# A minibinder against general stress protein 26

The binder covered a surface of general stress protein 26, from the Terrabacteria group, made mostly of β-strands, with helices and loops supplying the rest.

Target sequence: MPEASTVDDPSESVGLLTEKTKDVRFAMMTTIGADGEPHCRPMATTDVGPDGVLWFFTSTDSQKARDVAANPNVGLGYADPGDNLWVSVTGTAELVRDRAKVQELWSAPLKAFFPDGPEDPEVALLRVTPTKGEVWDGPSSAVGRAVAFARTLASGAQTPPGDDVKLEFPGR

Starting binder, 65 residues: SEEEIERLAQKSAAAIAANKAFLRDNGIDMESHAPDVDLEPFGLVAIMYFYKDGSFTMKMRRKKH

Predicted structure:
């Protein structure tokens, strides 16, 4: 019977997270305020770092920055329903004011959100370190591999694994 | 366009629903207490509704000012 698979190698978990989120324009970040109230807003996706750290641009004087100071636990949701893709990430967030890092990650389209550019002192980053994740990647993304699975089934191999993949980040 | 706004709403709602496990782990049942959703980066105001059958909808309109 098919079951959800688990990726417990940190390097493989980072690779899968990178692959599945790179083309999703935004993540919905949920933070929890000091009063226990959940707040959610879209965050523009940047590249996943080689250590699996996620970076998001933010204003230093924002609800999300205040929430993270009170409770660093955050949730990130990515979705592309047209491609049957859903990604859930739980992690811990930290506000980072490092100007060199802001410049390193800056790209021209961000000027629409931060018109004064990367030198604007209100521009900062949220660094999110994932602690767990889950990827649900529907059948359409697997269609091109159907030939390989059919060869496997014809040889008497087991049913291919399900589309639900849990990501673990041991040591975090 | 109205079609683009509708697609954005659908993607946003799906992405918010992906946070359900996170909220539950923090003691918040999304079906009873939906998060306060701020779509200011999109220039929109939104209300999200969750239903007991696991489905959801979002209504969006342009933000005034």
């Amino acid at each position: 019977m098919p079951e959800a698979s688990t990726v417990d190698d940190p390097s493989e978990s980072v690779g899968l997270l990178t692959e599945k989120t790179k083309d999703v324009r935004f993540a919905m970040m949920t933070t929890i305020g000091a009063d226990g109230e959940p707040h959610c807003r879209p965050m523009a996706t940047t590249d996943v770092g080689p250590d699996g750290v996620l970076w998001f641009f933010t204003s230093t004087d924002s609800q999300k920055a205040r929430d993270v100071a009170a409770n660093p636990n955050v949730g990130l949701g990515y979705a592309d329903p047209g491609d049957n893709l859903w990604v859930s990430v739980t992690g811990t967030a930290e506000l980072v004011r490092d100007r060199a890092k802001v410049q390193e990650l800056w790209s021209a389209p961000l000027k629409a959100f931060f018109p004064d550019g990367p030198e604007d002192p209100e521009v900062a980053l949220l660094r999110v370190t994932p602690t767990k994740g889950e990827v649900w990647d529907g059948p359409s993304s697997a269609v091109g591999r159907a030939v390989a699975f059919a060869r496997t089934l014809a040889s008497g191999a087991q049913t291919p694994p399900g589309d639900d993949v849990k990501l673990e980040f041991p040591g975090r | 366009s109205e079609e683009e706004i509708e697609r954005l709403a659908q993607k946003s709602a799906a992405a918010i629903a992906a946070n359900k496990a996170f909220l539950r782990d923090n003691g918040i049942d999304m079906e009873s207490h939906a998060p306060d959703v701020d779509l200011e980066p999109f220039g929109l105001v939104a209300i999200m509704y969750f239903y007991k059958d696991g489905s959801f909808t979002m209504k969006m309109r342009r933000k005034k000012h």

The binder's first helix lay across target M28, T30, I32 and G75, while its first strand paired with the target backbone at P38 and C40. Each variant was compared with its parent, the best design up to that point. All structures and outcomes here are computed predictions, plausible but untested by experiment.

## 1. D36I and P41F

This variant underperformed the starting design in silico. Binder D36, in the first strand, had made backbone hydrogen bonds with target P38 and C40 and touched H39, while binder P41, in the following loop, rested on target P42. The variant could not be placed reliably, so neither substitution could be singled out.

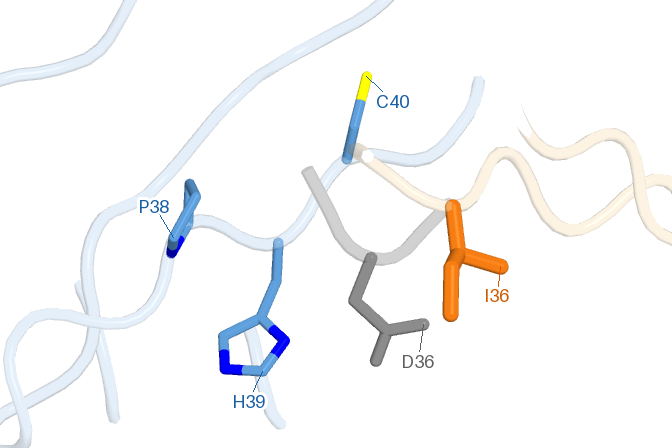
D36I overlaid on the parent's pose, with the old side chain in gray, the new one in orange, and target P38, H39 and C40 in blue. Throughout, dashed lines are the polar contacts of just the one model drawn; some don't hold up in repeat predictions, and the text doesn't count them.

## 2. L23V and V37A

Together, L23V and V37A were predicted to weaken binding greatly. In the parent, helical L23 sat against target T30 and P38, and binder V37 only grazed target C40. No dependable pose emerged, but shortening both side chains may have loosened the packing where helix and strand met the target.

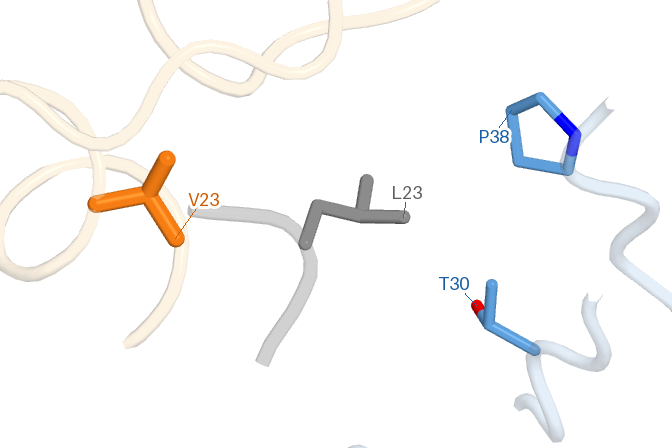
L23V on the parent's pose, beside target T30 and P38.

## 3. S12K and F22L

The helix substitutions S12K and F22L underperformed badly in silico. Binder F22 had spread its ring over target T30, I32, N73, V74 and G75, whereas binder S12 just brushed target F26 and M28. Leucine would cover less of the first patch, and lysine would bring charge to the second, though the pose was too uncertain to confirm either cost.

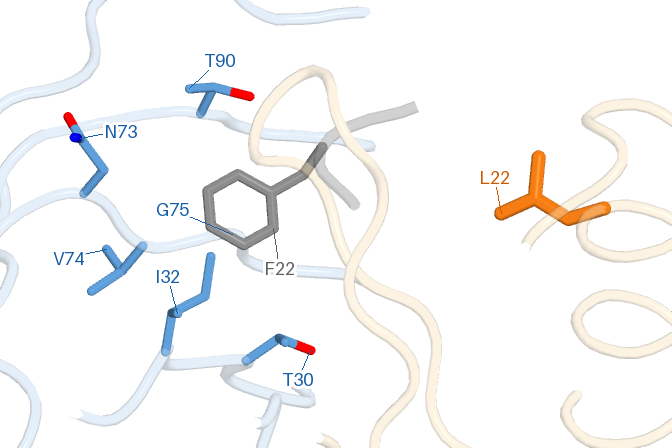
F22L superimposed on the parent, with target T30, I32, N73, V74, G75 and T90.

## 4. N19D and D36T

Predicted binding weakened sharply with N19D and D36T. From the binder helix, N19 had hydrogen-bonded to target T30 and the backbone of M28 and L76. Aspartate has a similar shape, but its charged side chain cannot donate hydrogen bonds and is costly to bury. Threonine at binder position 36 could in principle keep the strand pairing, making N19D the likelier culprit, although no reliable pose was available to check.

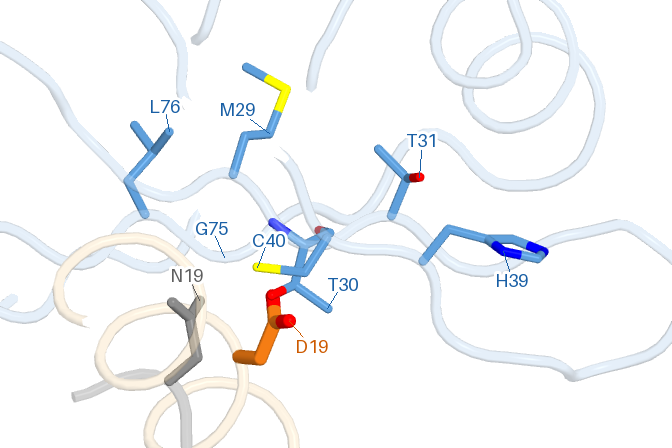
N19D set on the parent's pose, near target M29, T30, G75 and L76.

## 5. N19A, H33I and D38Y

Combining N19A, H33I and D38Y gave a variant that underperformed by a wide margin in silico. Alanine removed the binder's hydrogen-bonding amide, and isoleucine could not reproduce the bond from loop residue H33 to target E37. Binder D38 had paired with target C40 through its backbone. The lost polar groups offered a plausible explanation, but the new contacts were unresolved.

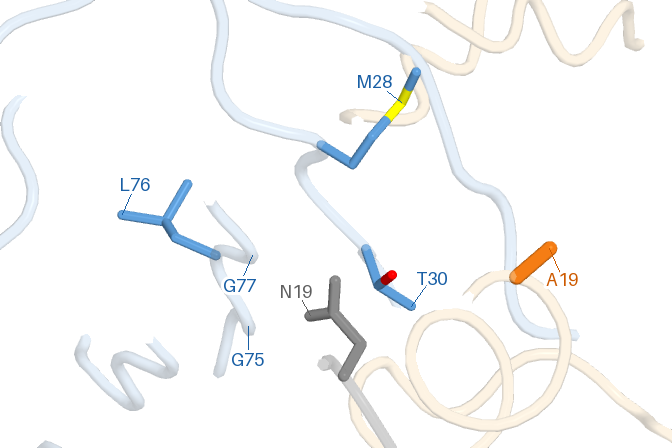
N19A on the parent's pose, among target M28, T30, G75, L76 and G77.

## 6. F22L and F42L

Pairing F22L with F42L was predicted to weaken binding severely. Binder F22 had covered the patch around target I32 and G75, and binder F42, in a loop, had leaned on target F26 and P42. Trading both rings for leucine probably thinned the packing at separate sites, though the variant found no convincing placement.

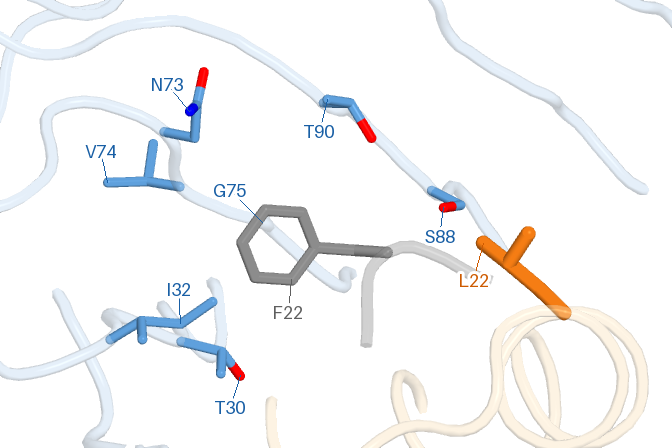
F22L overlaid on the parent, facing target T30, I32, G75, S88 and T90.

## 7. L23A and D38Y

With L23A and D38Y, the binder again underperformed heavily in silico. Alanine was unlikely to reach target T30 and P38 as binder L23 had. Binder D38 had met target C40 through the main chain, so that contact did not explain any harm from tyrosine, and the variant's own pose was uncertain.

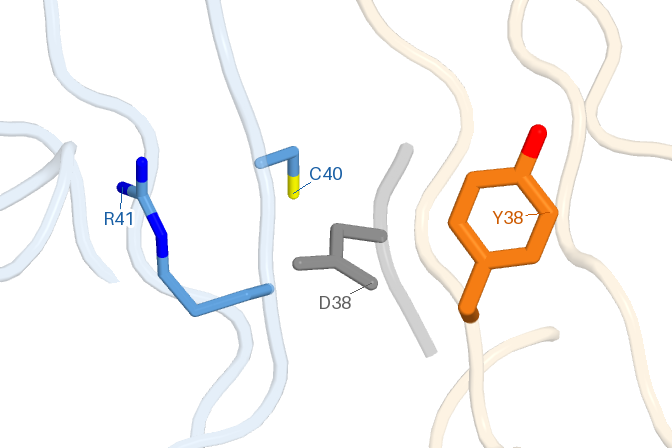
D38Y placed on the parent's pose, next to target C40 and R41.

## 8. D36L and D38I

Predicted binding was much weaker after D36L and D38I. Both aspartates belonged to the binder strand that paired with target P38 and C40. Backbone hydrogen bonds do not require aspartate, so the old contacts left the loss unexplained, and no new ones could be trusted. Perhaps the hydrophobic side chains altered how the strand sat.

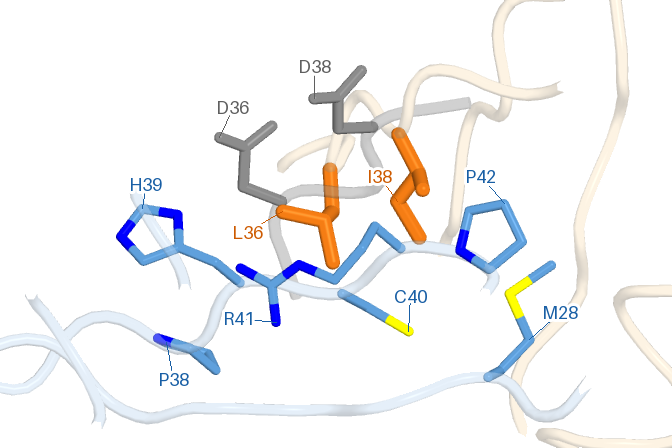
D36L and D38I on the parent's pose, along target P38, H39, C40, R41 and P42.

## 9. I28M and H33D

The loop substitutions I28M and H33D markedly underperformed in silico. Binder I28 had nestled against target I32 and P38, while binder H33 touched target P38 and hydrogen-bonded to E37. Aspartate might repel that glutamate, and flexible methionine might fit less snugly, but there was no credible pose to test either idea.

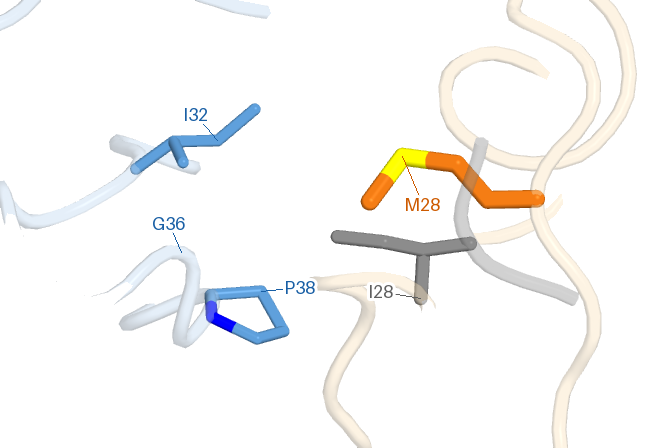
I28M superimposed on the parent, near target I32, G36 and P38.

## 10. I28D and D38Y

I28D with D38Y was predicted to weaken binding substantially, leaving the starting design as parent. A carboxylate at binder position 28 would be a poor partner for the nonpolar target I32 and P38. Its effect could not be separated from that of the tyrosine in the binder strand, and the complex was not modelled reliably.

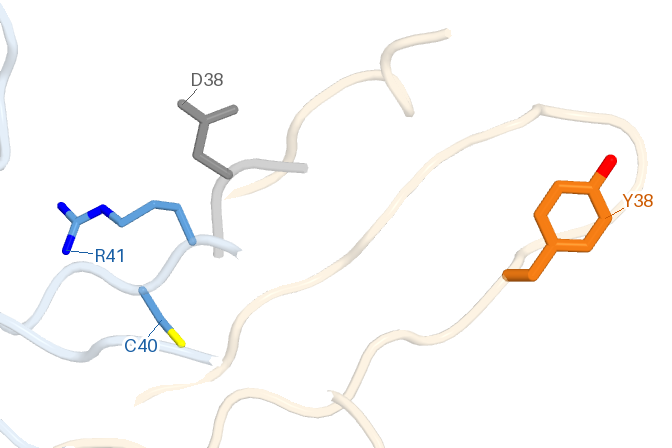
D38Y overlaid on the parent, alongside target C40 and R41.

## 11. K11Q, F22T and L39F

The variant carrying K11Q, F22T and L39F outperformed the parent in silico and replaced it. In the binder helix, Q11 kept lysine's contact with target P81, added F26 and A79, and hydrogen-bonded to the A79 backbone. In the strand, binder F39 reached target M28 as well as P42.

Binder T22 gave up the ring's broad packing for a hydrogen bond to target S88. Binder N19 also gained a bond to S88 while losing that to M28, and binder N26 and P41 lost touch with target I32 and P42, respectively. The gains at positions 11 and 39 may have outweighed a cost at 22.

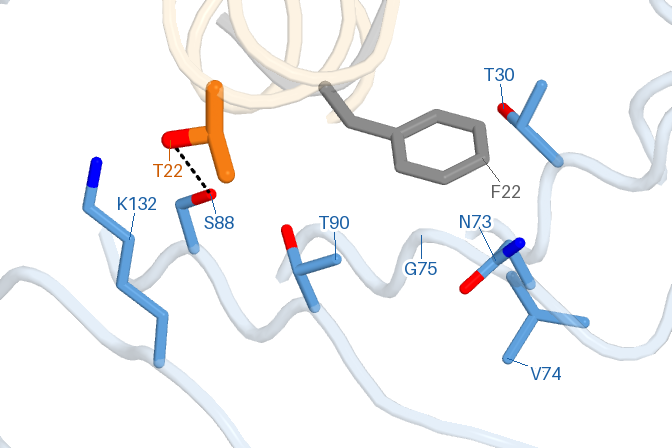
F22T with target T30, N73, V74, G75, S88, T90 and K132.

## 12. A18L and D36T

A18L and D36T were predicted to strengthen binding greatly, and both were carried forward. Binder A18, in the helix, had touched only target W136. Leucine extended to target G77, W86 and L153 as well, and its backbone hydrogen-bonded to S88. Binder T36 preserved the pairing with target P38 and C40.

Elsewhere, binder V37 settled against target C40 and binder F56 against V147 and R151, while binder A15, T22 and F42 lost contacts with target Y78, S88 and P42, respectively. Filling the space beside the tryptophans seemed the likeliest benefit, though threonine's preference for strands may have contributed.

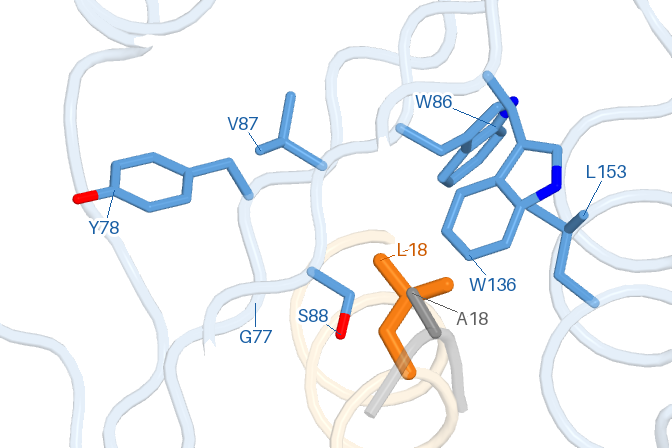
A18L among target G77, W86, S88, W136 and L153.

## 13. D38Y, E40D and S55Q

Against the new parent, D38Y, E40D and S55Q underperformed severely in silico. Binder D38 had paired with target C40, loop residue E40 had no consistent partner, and S55, in the binder's third strand, touched target R151. The variant's placement was unreliable. Every variant containing D38Y had fared much worse, which cast suspicion on it, although it never appeared alone.

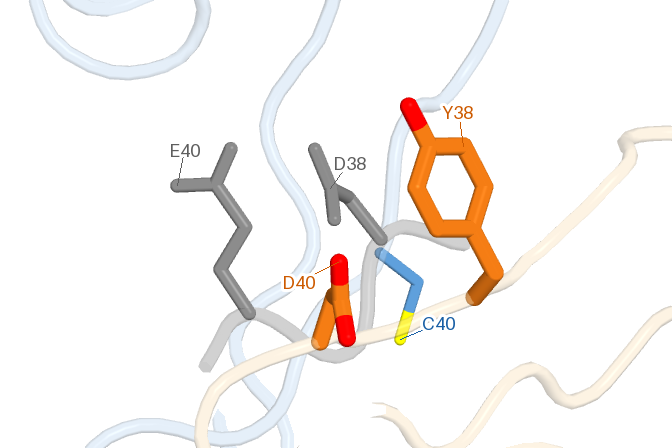
D38Y and E40D, shown with target C40.

## 14. S12V, N19A and P35F

Predicted binding weakened steeply with S12V, N19A and P35F. In this parent, binder N19 hydrogen-bonded to target T30 and the backbone of M28, L76 and G77. Binder S12 lay against target M28, and binder P35, in the first strand, against target P38. Losing the amide was the most obvious liability, though without a trustworthy pose the other substitutions could not be cleared.

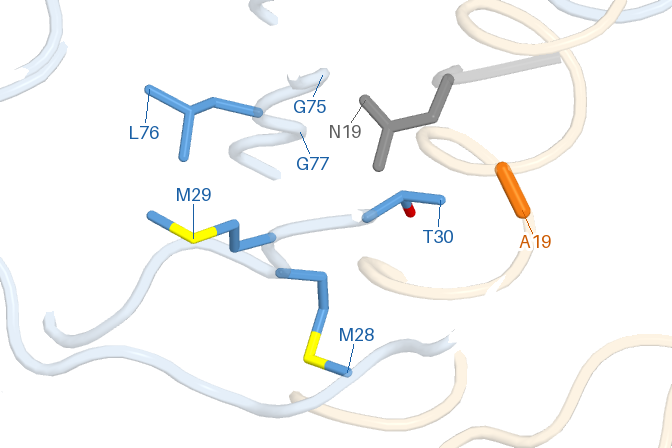
N19A laid over the parent's pose, with target M28, T30, G75, L76 and G77.

## 15. T22F and P35F

T22F and P35F together outperformed the parent in silico, and both were kept. The restored binder F22 gave up threonine's hydrogen bond to target T90 but covered T30, I32, N73 and V74 in addition to G75 and T90. Binder F35 rested on target P38, as proline had.

Binder A14 and N26 picked up target A150 and I32, respectively. Meanwhile, binder N19 lost its packing against target L76 and its bond to G77, and binder L23 left target T30. The wider coverage at position 22 probably helped most, and P35F now looked less likely to have caused the previous variant's loss.

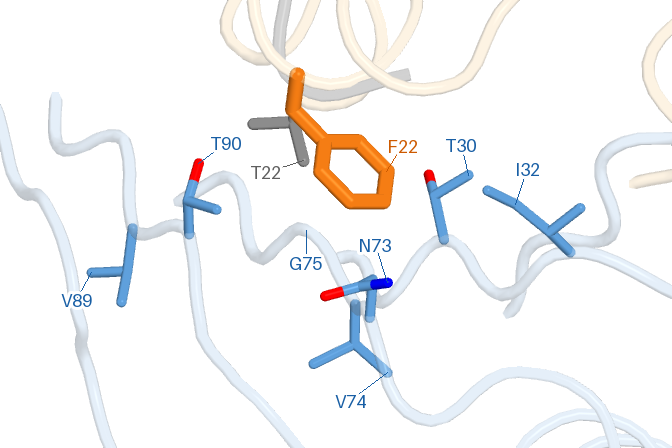
T22F against target T30, I32, N73, V74, G75 and T90.

## 16. L18P and P41I

L18P with P41I was predicted to weaken binding considerably, so the parent was retained. Binder P18 still touched target W86 and W136 and kept the backbone bond to S88, but no longer reached P160. Binder I41 met target F113 just as proline had. Farther along the helix, binder Q11 lost its bond to target A79 and its contact with P81, and binder A14 left target A150. Proline lacks the backbone NH that a helix uses, so a distorted helix was a reasonable explanation.

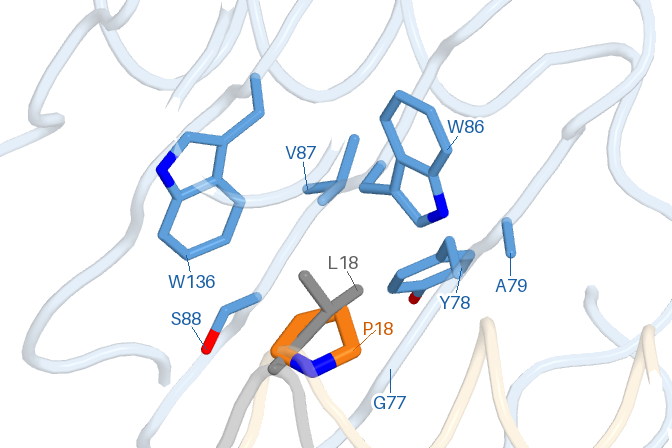
L18P with target G77, A79, W86, S88 and W136.

## The best design and what the predictions favored

Variant 15 was the best overall and far outperformed the start in silico. It carried K11Q, A18L, P35F, D36T and L39F, with phenylalanine back at position 22.

Final sequence: SEEEIERLAQQSAAAIALNKAFLRDNGIDMESHAFTVDFEPFGLVAIMYFYKDGSFTMKMRRKKH

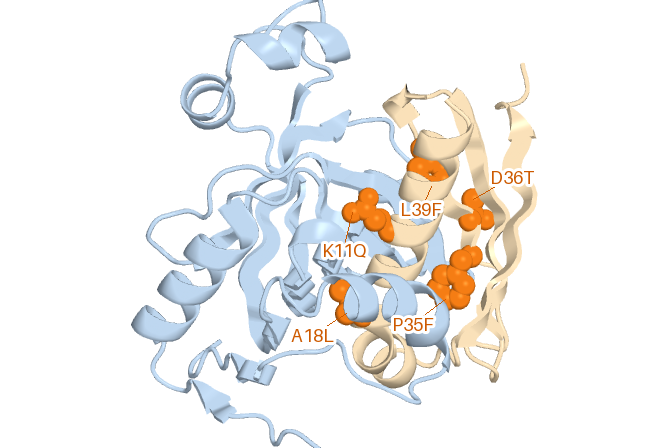
The final complex, with the target in pale blue, the binder in pale orange, and side chains that differ from the start as orange spheres.

Along the binder helix, the predictions favored amides facing the target backbone and sizeable hydrophobic side chains beside them. Binder Q11 bonded to target A79, and binder N19 to target L76 and S88. Leucine suited binder position 18, beside target W86 and W136. Phenylalanine seemed preferable at 22, over target T30, I32 and G75, although threonine was tolerated.

Along the binder strand, they favored intact backbone pairing with target C40, with threonine at 36, aspartate at 38, and phenylalanines at 35 and 39 against target P38 and P42. The best design also kept binder I28 and H33 against target P38, and had salt bridges from binder D25 and E40 to target K132 and K64, respectively.

The predictions disfavored variants that replaced binder N19 or D38, put proline in the helix, shortened L23, or introduced charge at positions 12, 28 or 33. Because substitutions always came in groups, each of these preferences remained an inference.